# Design review: an antibody Fv against PqqD

The target is coenzyme PQQ synthesis protein D (PqqD) from Actinomycetes: MMNFALAPEVSVTDTEHGTVLLDERTGRYWLLNGTGALALRALLDGTSPQGVVASLCQRFPDAGTAQVEQDVDNLLHALRTAKVAAS

The starting Fv, numbered sequentially along each chain: VH: EVQLVESGGGLVQPGGSLRLSCAASGFTFSDYWMNWVRQAPGKGLEWVGQIYSKDYSYTTHYAESVKGRFTISRDDSKNSLYLQMNSLKTEDTAVYYCARLSDGGYSFDYWGQGTTVTVSS VL: DIVMTQTPLSLSVTPGQPASISCKSSQSPWIEPPDFNINWVLQKPGQSPQRLIYEASNRDSGVPDRFSGSGSGTDFTLKISRVEAEDVGVYYCMQNLYPPTFGQGTKLEIK

Computed backbone of the complex, before any changes:
Amino acid sequence: MMNFALAPEVSVTDTEHGTVLLDERTGRYWLLNGTGALALRALLDGTSPQGVVASLCQRFPDAGTAQVEQDVDNLLHALRTAKVAAS
Amino acid sequence: EVQLVESGGGLVQPGGSLRLSCAASGFTFSDYWMNWVRQAPGKGLEWVGQIYSKDYSYTTHYAESVKGRFTISRDDSKNSLYLQMNSLKTEDTAVYYCARLSDGGYSFDYWGQGTTVTVSS
Amino acid sequence: DIVMTQTPLSLSVTPGQPASISCKSSQSPWIEPPDFNINWVLQKPGQSPQRLIYEASNRDSGVPDRFSGSGSGTDFTLKISRVEAEDVGVYYCMQNLYPPTFGQGTKLEIK
Repeated sequence: MMNFALAPEVSVTDTEHGTVLLDERTGRYWLLNGTGALALRALLDGTSPQGVVASLCQRFPDAGTAQVEQDVDNLLHALRTAKVAAS
Repeated sequence: EVQLVESGGGLVQPGGSLRLSCAASGFTFSDYWMNWVRQAPGKGLEWVGQIYSKDYSYTTHYAESVKGRFTISRDDSKNSLYLQMNSLKTEDTAVYYCARLSDGGYSFDYWGQGTTVTVSS
Repeated sequence: DIVMTQTPLSLSVTPGQPASISCKSSQSPWIEPPDFNINWVLQKPGQSPQRLIYEASNRDSGVPDRFSGSGSGTDFTLKISRVEAEDVGVYYCMQNLYPPTFGQGTKLEIK
């Protein structure tokens, strides 16, 4: 499924120091750094994981493509493990 | 009482294949994400991979050391978890445990007794 | 991957004395694992692993209150207030937000 979504009880707050994901049901939260927030926003805008990798490699040309692919996959895994992703 | 029972371990030559099973009982197996964890002789625990529930499309994830060689599957109608291991290497020698991911999603709350895989010439 | 580093790797304790095991996690690159993502696993001699402490500080059912987990950020501790003979085994910390990783294990023995 190419459409990424947060679980309905999860809210997102952008701050100067990063992005906070809050599970409104439990009060638990997670902190994303600037790169993580860029990846999350792209996923929420409907960009495929491969498109996110391409965008990040363009923005950060010294990053290895394989490492960026792994980091995007790890982010998706973490969001799903935390049950903040809808599926 | 939650029970997880692994089977299918044995002796196999490098390059061979083996399929492990984990029979689950005492809980609604289809609701839970399931994991494989292994332990080489005299070594610590190493996560092998995970399979999600149906609601998450049975998505799988693997440790880099096994990616492309191992495949995790499940059959919810049989309350069973599987690990297909191909292109086995001597470093795959270990006791293999199945483990259930807790409802909170952060720990493995139940572990099986393990099944031993030995890869040697 | 998140590296979990345990100290000490081996611990020999006189019965009735306290024991303390340290677990340090590496930093997360994109999303920070919260403190409640840390848990402890015990493997007694000849047995399979079993959950001991979940969500950093909650004892699993049947775990005596002489066991306690604490910590925040990257530094976590498992304490046994009075070690008993049944406590022998290997203790692992682990995290499960990123692909799961375990510490190296701490072997507890009776002196």

The site spans a target strand (Arg28 to Leu32), a helix (Gln70 to Ala82) and neighboring residues. CDR-L1 forms backbone hydrogen bonds with target Leu31 and Asn33, and sets light Trp30 and Ile31 against largely hydrophobic surface. CDR-L3 lies on the helix, while heavy Trp33, Tyr52 and Tyr56 cover its end and the tail beyond. Binder residues are labeled heavy or light throughout.

All structures and effects here are model predictions, and none has been tested in the laboratory. Each mutant is compared with its parent, the best design up to that point.

## 1. Light Pro34 and Leu97

The mutant has glutamine in place of light Pro34, which rests on target Trp30, and glycine in place of light Leu97, which contacts target Trp30, Ala78 and Ala82. Predicted affinity falls sharply. No reliable binding mode emerges, possibly because both mutations take nonpolar cover from the same tryptophan.

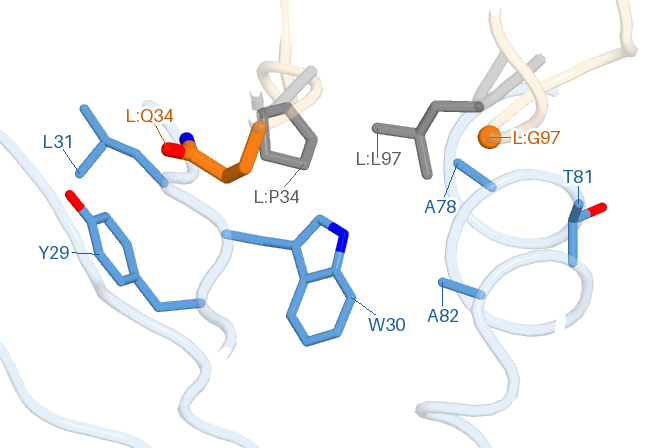
Light Gln34 and Gly97 near target Trp30, Ala78 and Ala82, with old side chains gray, new ones orange and target residues blue. Dashes in these pictures mark polar contacts in a single prediction; the text counts only contacts that most of the models share.

## 2. Light Asn96

Glutamine goes in place of light Asn96, a CDR-L3 residue that only grazes target Thr81. The mutation is computed to be highly unfavorable, and the Fv cannot be placed with confidence. So faint a contact does not explain this; the asparagine may support the loop's shape.

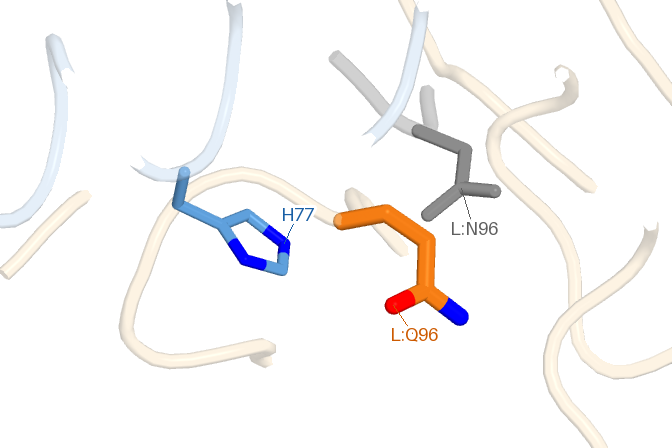
Glutamine in place of light Asn96, with target His77.

## 3. Heavy Tyr106 and light Glu32

Leucine stands in place of heavy Tyr106, which brushes target Arg28, Trp30 and Ala82, and aspartate in place of light Glu32, whose backbone bonds to that of target Leu31. This mutant is expected to be a much weaker binder. Its pose is uncertain, and the two effects cannot be separated.

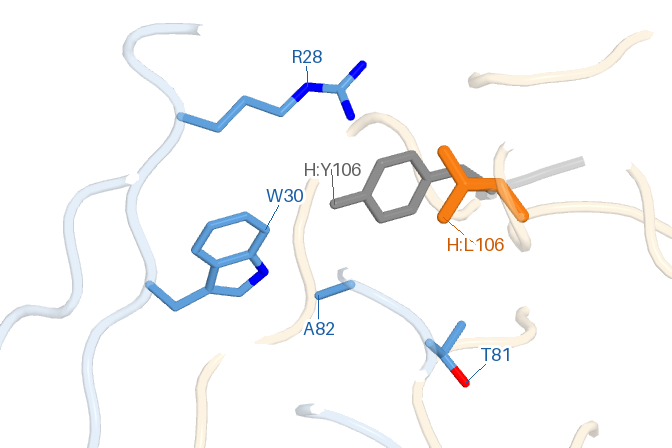
Leucine in place of heavy Tyr106, with target Arg28, Trp30 and Ala82.

## 4. Light Glu32 and Leu97

Lysine goes in place of light Glu32, the backbone partner of target Leu31, and isoleucine in place of light Leu97, which lies against target Trp30, Ala78 and Ala82. Predicted affinity rises, and both mutations are carried forward.

The lysine keeps the backbone bond, the isoleucine only skims target His77, Ala78 and Thr81, and light Phe36 leaves target Trp30. These contacts do not account for the gain, which might reflect the charge reversal or altered loop conformations.

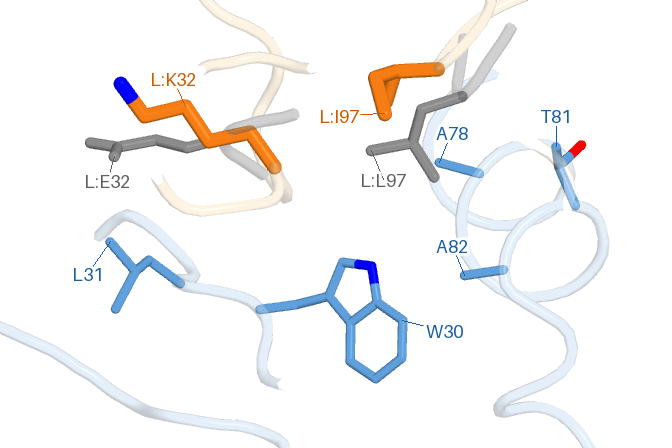
Light Lys32 and Ile97 substitutions, with target Trp30, Leu31, Ala78 and Thr81.

## 5. Light Pro99

Tyrosine is put in place of light Pro99, which in the parent sits against target His77. The mutation is predicted to stabilize the complex and is kept.

The tyrosine retains that contact, and both packs against and hydrogen-bonds to target Asp73, although light Trp30 loses touch with target Ala39. A long aromatic side chain with a hydroxyl probably suits this polar part of the helix, reaching a partner that proline cannot.

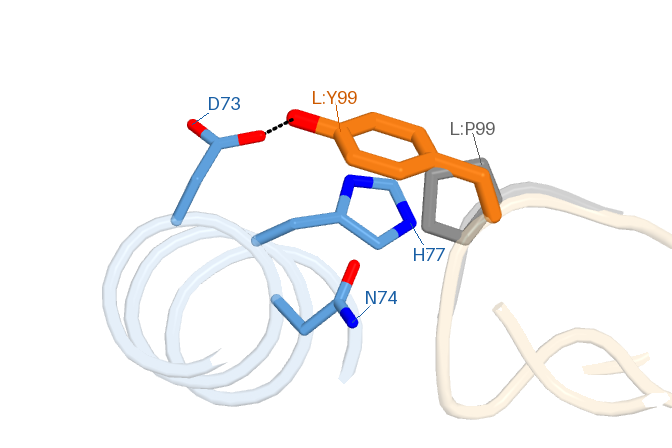
Tyrosine in place of light Pro99, with target Asp73, Asn74 and His77.

## 6. Heavy Gly104

CDR-H3 receives proline in place of heavy Gly104, which lightly touches target Arg28. The mutant is predicted to bind far worse.

The proline lies loosely by target Thr81 and Lys83. New contacts include a backbone bond from heavy Gly105 to target Thr81, but heavy Tyr106 loses its hydrogen bond to target Trp30. Proline's restricted backbone probably reshapes the loop at a net cost.

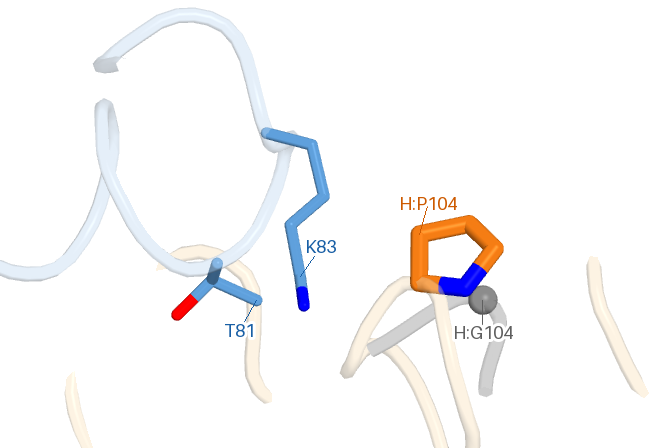
Proline in place of heavy Gly104, with target Thr81 and Lys83 and the parent overlaid on the new pose.

## 7. Light Lys32 and Tyr99

This mutant carries aspartate in place of light Lys32, backbone-bonded to target Leu31, and asparagine in place of light Tyr99, which engages target Asp73 and His77. Together they are computed to be strongly unfavorable.

The aspartate keeps the backbone bond and adds a hydrogen bond to target Asn33, while the asparagine loses target Asp73 and scarcely reaches His77. Its shorter reach is a plausible cause, though the aspartate may contribute.

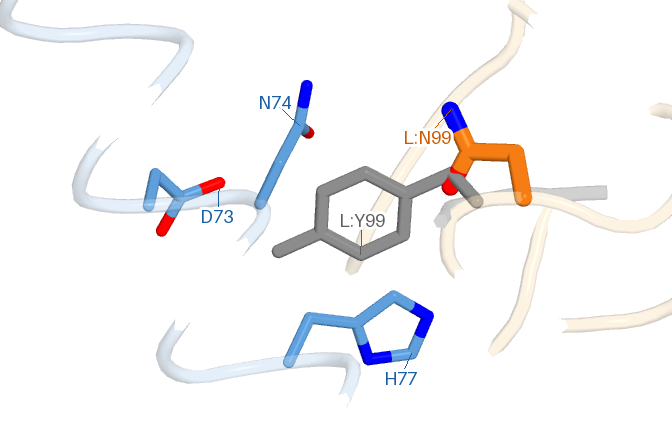
Asparagine in place of light Tyr99, with target Asp73, Asn74 and His77.

## 8. Light Lys32 and Tyr98

Glutamine goes in place of light Lys32, paired with target Leu31, and phenylalanine in place of light Tyr98, which lies on target Asn74 and Ala78. Predicted affinity falls steeply.

Both positions keep their contacts, and the phenylalanine adds a backbone hydrogen bond to target His77. However, light Ile31 loses target Leu75 and Leu79, so poorer hydrophobic packing may outweigh the local gains.

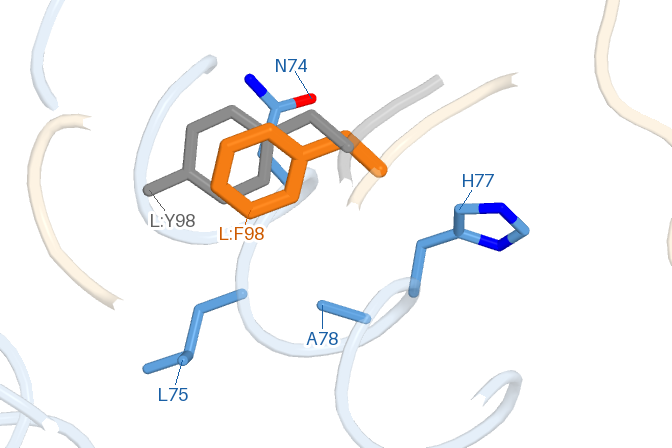
Phenylalanine in place of light Tyr98, with target Asn74, His77 and Ala78.

## 9. Heavy Tyr106 and light Lys32

Tryptophan is put in place of heavy Tyr106, which now hydrogen-bonds to target Trp30 and contacts Thr81, and phenylalanine in place of light Lys32, the partner of target Leu31. A much weaker binder is expected.

The phenylalanine preserves the backbone bond. The tryptophan spreads over target Arg28, Trp30 and Ala82 without the tyrosine's hydrogen bond, hinting that more surface is no substitute for that polar contact.

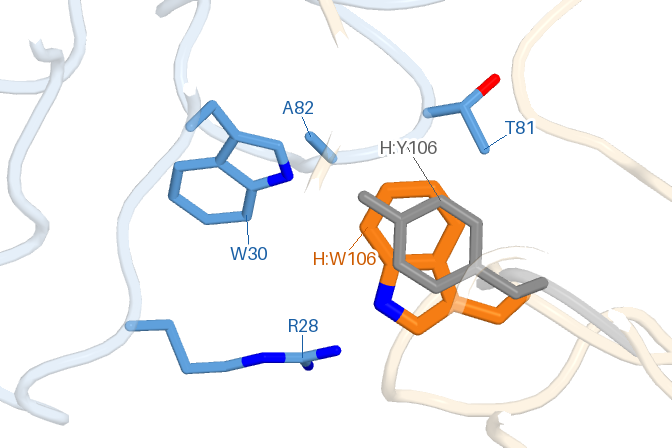
Tryptophan in place of heavy Tyr106, with target Arg28, Trp30, Thr81 and Ala82.

## 10. Heavy Tyr106 and light Tyr98

Here threonine stands in place of heavy Tyr106, which meets target Trp30 and Thr81, and phenylalanine in place of light Tyr98, which meets target Asn74 and Ala78. The pair is predicted to destabilize the complex severely, leaving no dependable pose. Threonine is probably too short to reach target Trp30, but either mutation could be responsible.

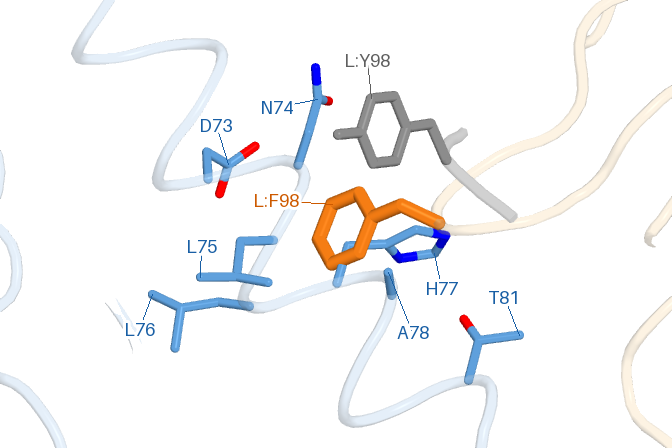
Phenylalanine in place of light Tyr98, overlaid on the parent's pose by target Asn74 and Ala78.

## 11. Heavy Tyr52 and Tyr106

Phenylalanine goes in place of both heavy Tyr52, which rests on target Arg80, and heavy Tyr106, hydrogen-bonded to target Trp30. The mutant is predicted to bind much worse, and its placement is unresolved. Only hydroxyl groups are removed, which suggests that at least one of them matters.

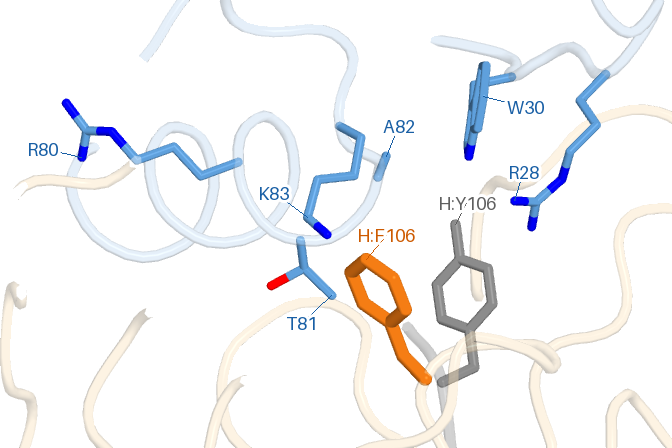
Phenylalanine in place of heavy Tyr106, overlaid on the parent's pose by target Trp30 and Thr81.

## 12. Light Pro33 and Ile97

The mutant has leucine in place of light Pro33, which lies against target Trp30, and methionine in place of light Ile97, marginally in contact with target His77 and Ala78. There is a large fall in predicted affinity.

The Fv shifts, neither new side chain packs closely, and light Trp30 loses its backbone bond to target Asn33. The proline may help hold CDR-L1 in register, though its role is not isolated.

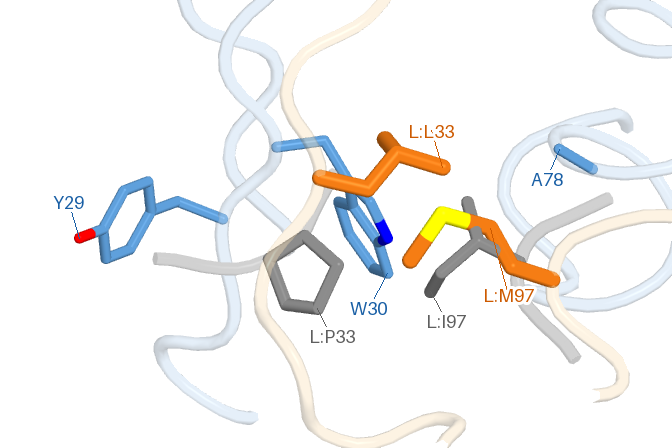
Light Leu33 and Met97 substitutions, with target Tyr29, Trp30 and Ala78.

## 13. Light Tyr98

Leucine is put in place of light Tyr98, which covers target Asn74 and Ala78. This single mutation is computed to be very unfavorable. No trustworthy pose results; presumably a shorter, branched side chain cannot reproduce the tyrosine's fit along the helix.

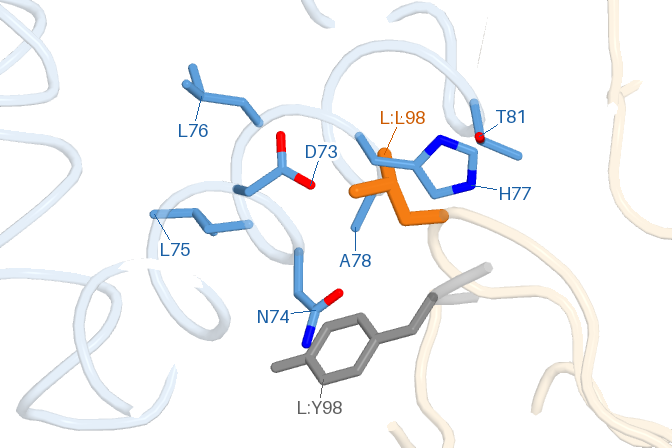
Leucine in place of light Tyr98, overlaid on the parent's pose by target Asn74 and Ala78.

## 14. Heavy Tyr56 and light Lys32

Asparagine goes in place of heavy Tyr56, which contacts target Lys83 and Ser87, and tryptophan in place of light Lys32, bonded to target Leu31. The result is expected to be a far weaker binder, with no clear binding mode. Lost packing on the target's tail and added bulk beside its strand are both possible causes.

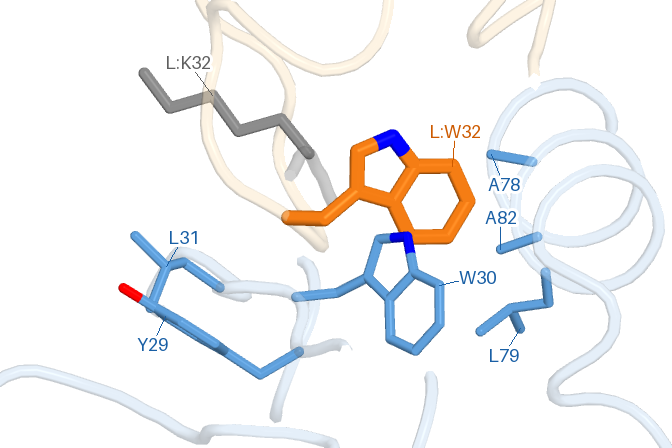
Tryptophan in place of light Lys32, overlaid on the parent's pose by target Tyr29, Trp30 and Leu31.

## 15. Heavy Trp33 and light Ile97

Glutamine stands in place of heavy Trp33, which spans target Arg80, Thr81 and Lys83, and serine in place of light Ile97, which grazes target His77 and Ala78. The mutations are predicted to destabilize the complex greatly.

The Fv moves, with the glutamine just reaching target Thr81 and the serine skimming the helix. Heavy Tyr56 loses target Lys83, and light Tyr98 loses target Ala78. The broad indole likely braces the helix end.

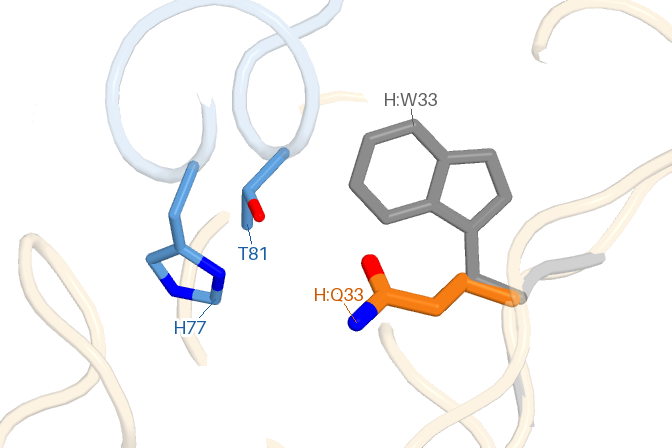
Glutamine in place of heavy Trp33, with target His77 and Thr81 and the parent overlaid on the new pose.

## 16. Light Glu55 and Tyr99

Tyrosine goes in place of light Glu55, whose initial salt bridge to target Arg28 is now a faint contact, and threonine in place of light Tyr99, which engages target Asp73 and His77. Predicted affinity falls markedly, and the pose is undetermined. Threonine probably cannot reach target Asp73, and losing a negative charge near the arginine may also hurt.

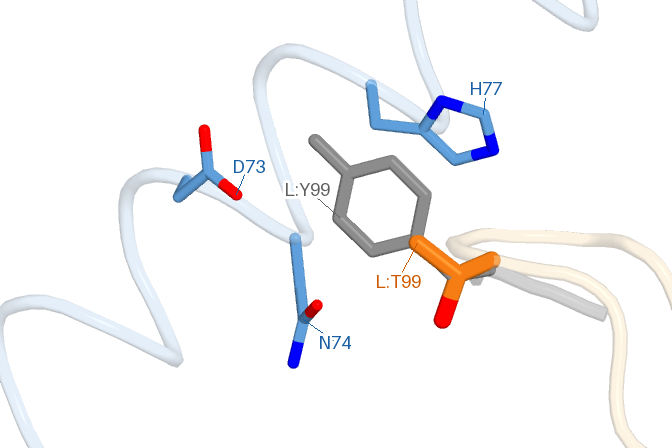
Threonine in place of light Tyr99, overlaid on the parent's pose by target Asp73 and His77.

## 17. Heavy Gly104 and light Ile31

This mutant has serine in place of heavy Gly104, which brushes target Arg28, and phenylalanine in place of light Ile31, nestled among target Trp30, Leu32, Leu75 and Leu79. It is predicted to bind better and becomes the parent.

The phenylalanine keeps those contacts and extends to target Ala78, Ala82 and Val84, while the serine only grazes target Arg28 and Thr81. Fuller packing between strand and helix is the likeliest explanation, although neither mutation is tested alone.

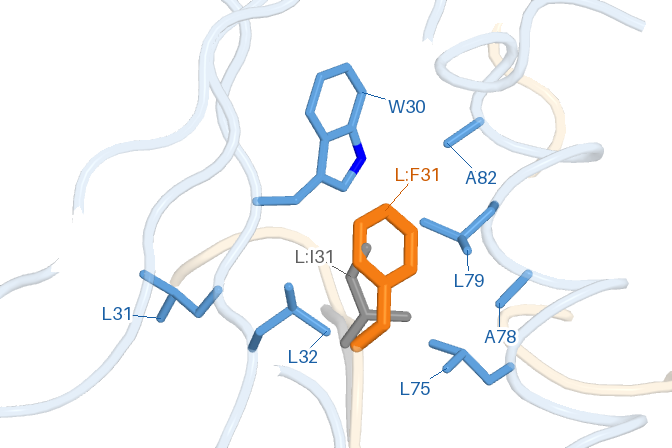
Phenylalanine in place of light Ile31, with target Trp30, Leu32, Leu75, Leu79 and Ala82.

## 18. Heavy Tyr106 and light Lys32

Tryptophan goes in place of heavy Tyr106, hydrogen-bonded to target Trp30, and aspartate in place of light Lys32, paired with target Leu31. The combination is computed to be highly unfavorable.

The tryptophan lies on target Arg28 and Trp30 without the hydrogen bond, and the aspartate keeps its backbone pairing and contacts target Asn33. Light Phe31 also loses target Leu79, which, along with the missing bond, may explain the fall.

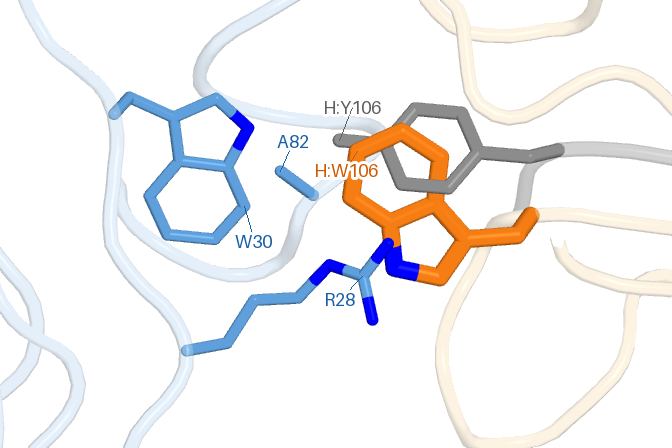
Tryptophan in place of heavy Tyr106, with target Arg28, Trp30 and Ala82.

## The best design and what the site favors

The best design comes from mutant 17 and is predicted to bind far better than the start, with a confidently modelled interface. It carries heavy Ser104 and light Phe31, Lys32, Ile97 and Tyr99.

Its sequence: VH: EVQLVESGGGLVQPGGSLRLSCAASGFTFSDYWMNWVRQAPGKGLEWVGQIYSKDYSYTTHYAESVKGRFTISRDDSKNSLYLQMNSLKTEDTAVYYCARLSDSGYSFDYWGQGTTVTVSS VL: DIVMTQTPLSLSVTPGQPASISCKSSQSPWFKPPDFNINWVLQKPGQSPQRLIYEASNRDSGVPDRFSGSGSGTDFTLKISRVEAEDVGVYYCMQNIYYPTFGQGTKLEIK

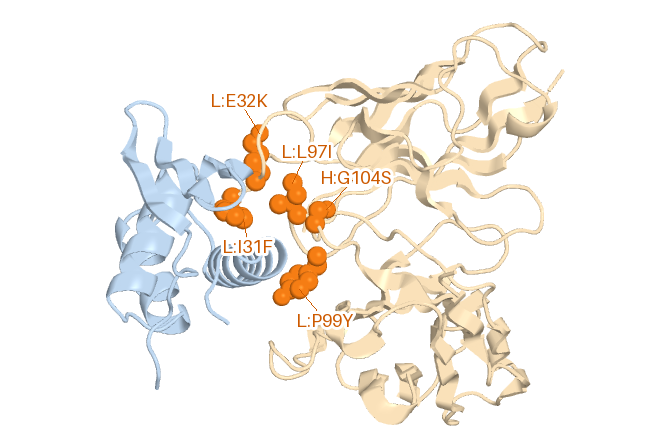
The final complex, with the target pale blue, the binder pale orange and side chains that differ from the start as orange spheres.

The predictions favor a CDR-L1 that pairs its backbone with target Leu31 and Asn33 and presents large hydrophobic side chains, tryptophan at light 30 and phenylalanine at light 31. Lysine at light 32 and prolines at light 33 and 34 are worth keeping, though the evidence comes only from double mutants.

Along the helix, they favor tyrosine at light 98, over target Asn74 and Ala78, and at light 99, bonded to target Asp73; single mutants support both. Heavy Gln50 and Tyr52 hydrogen-bond to target His77, and the aromatic heavy Trp33 and Tyr56 cover the helix end and tail. Heavy 106 appears to want tyrosine for its bond to target Trp30, although every replacement comes with a second mutation.

The predictions disfavor shrinking these aromatics, stripping the tyrosines' hydroxyls, proline at heavy 104 and glutamine at light 96. Extra contacts are not expected to help when existing hydrogen bonds or hydrophobic packing are given up to make them.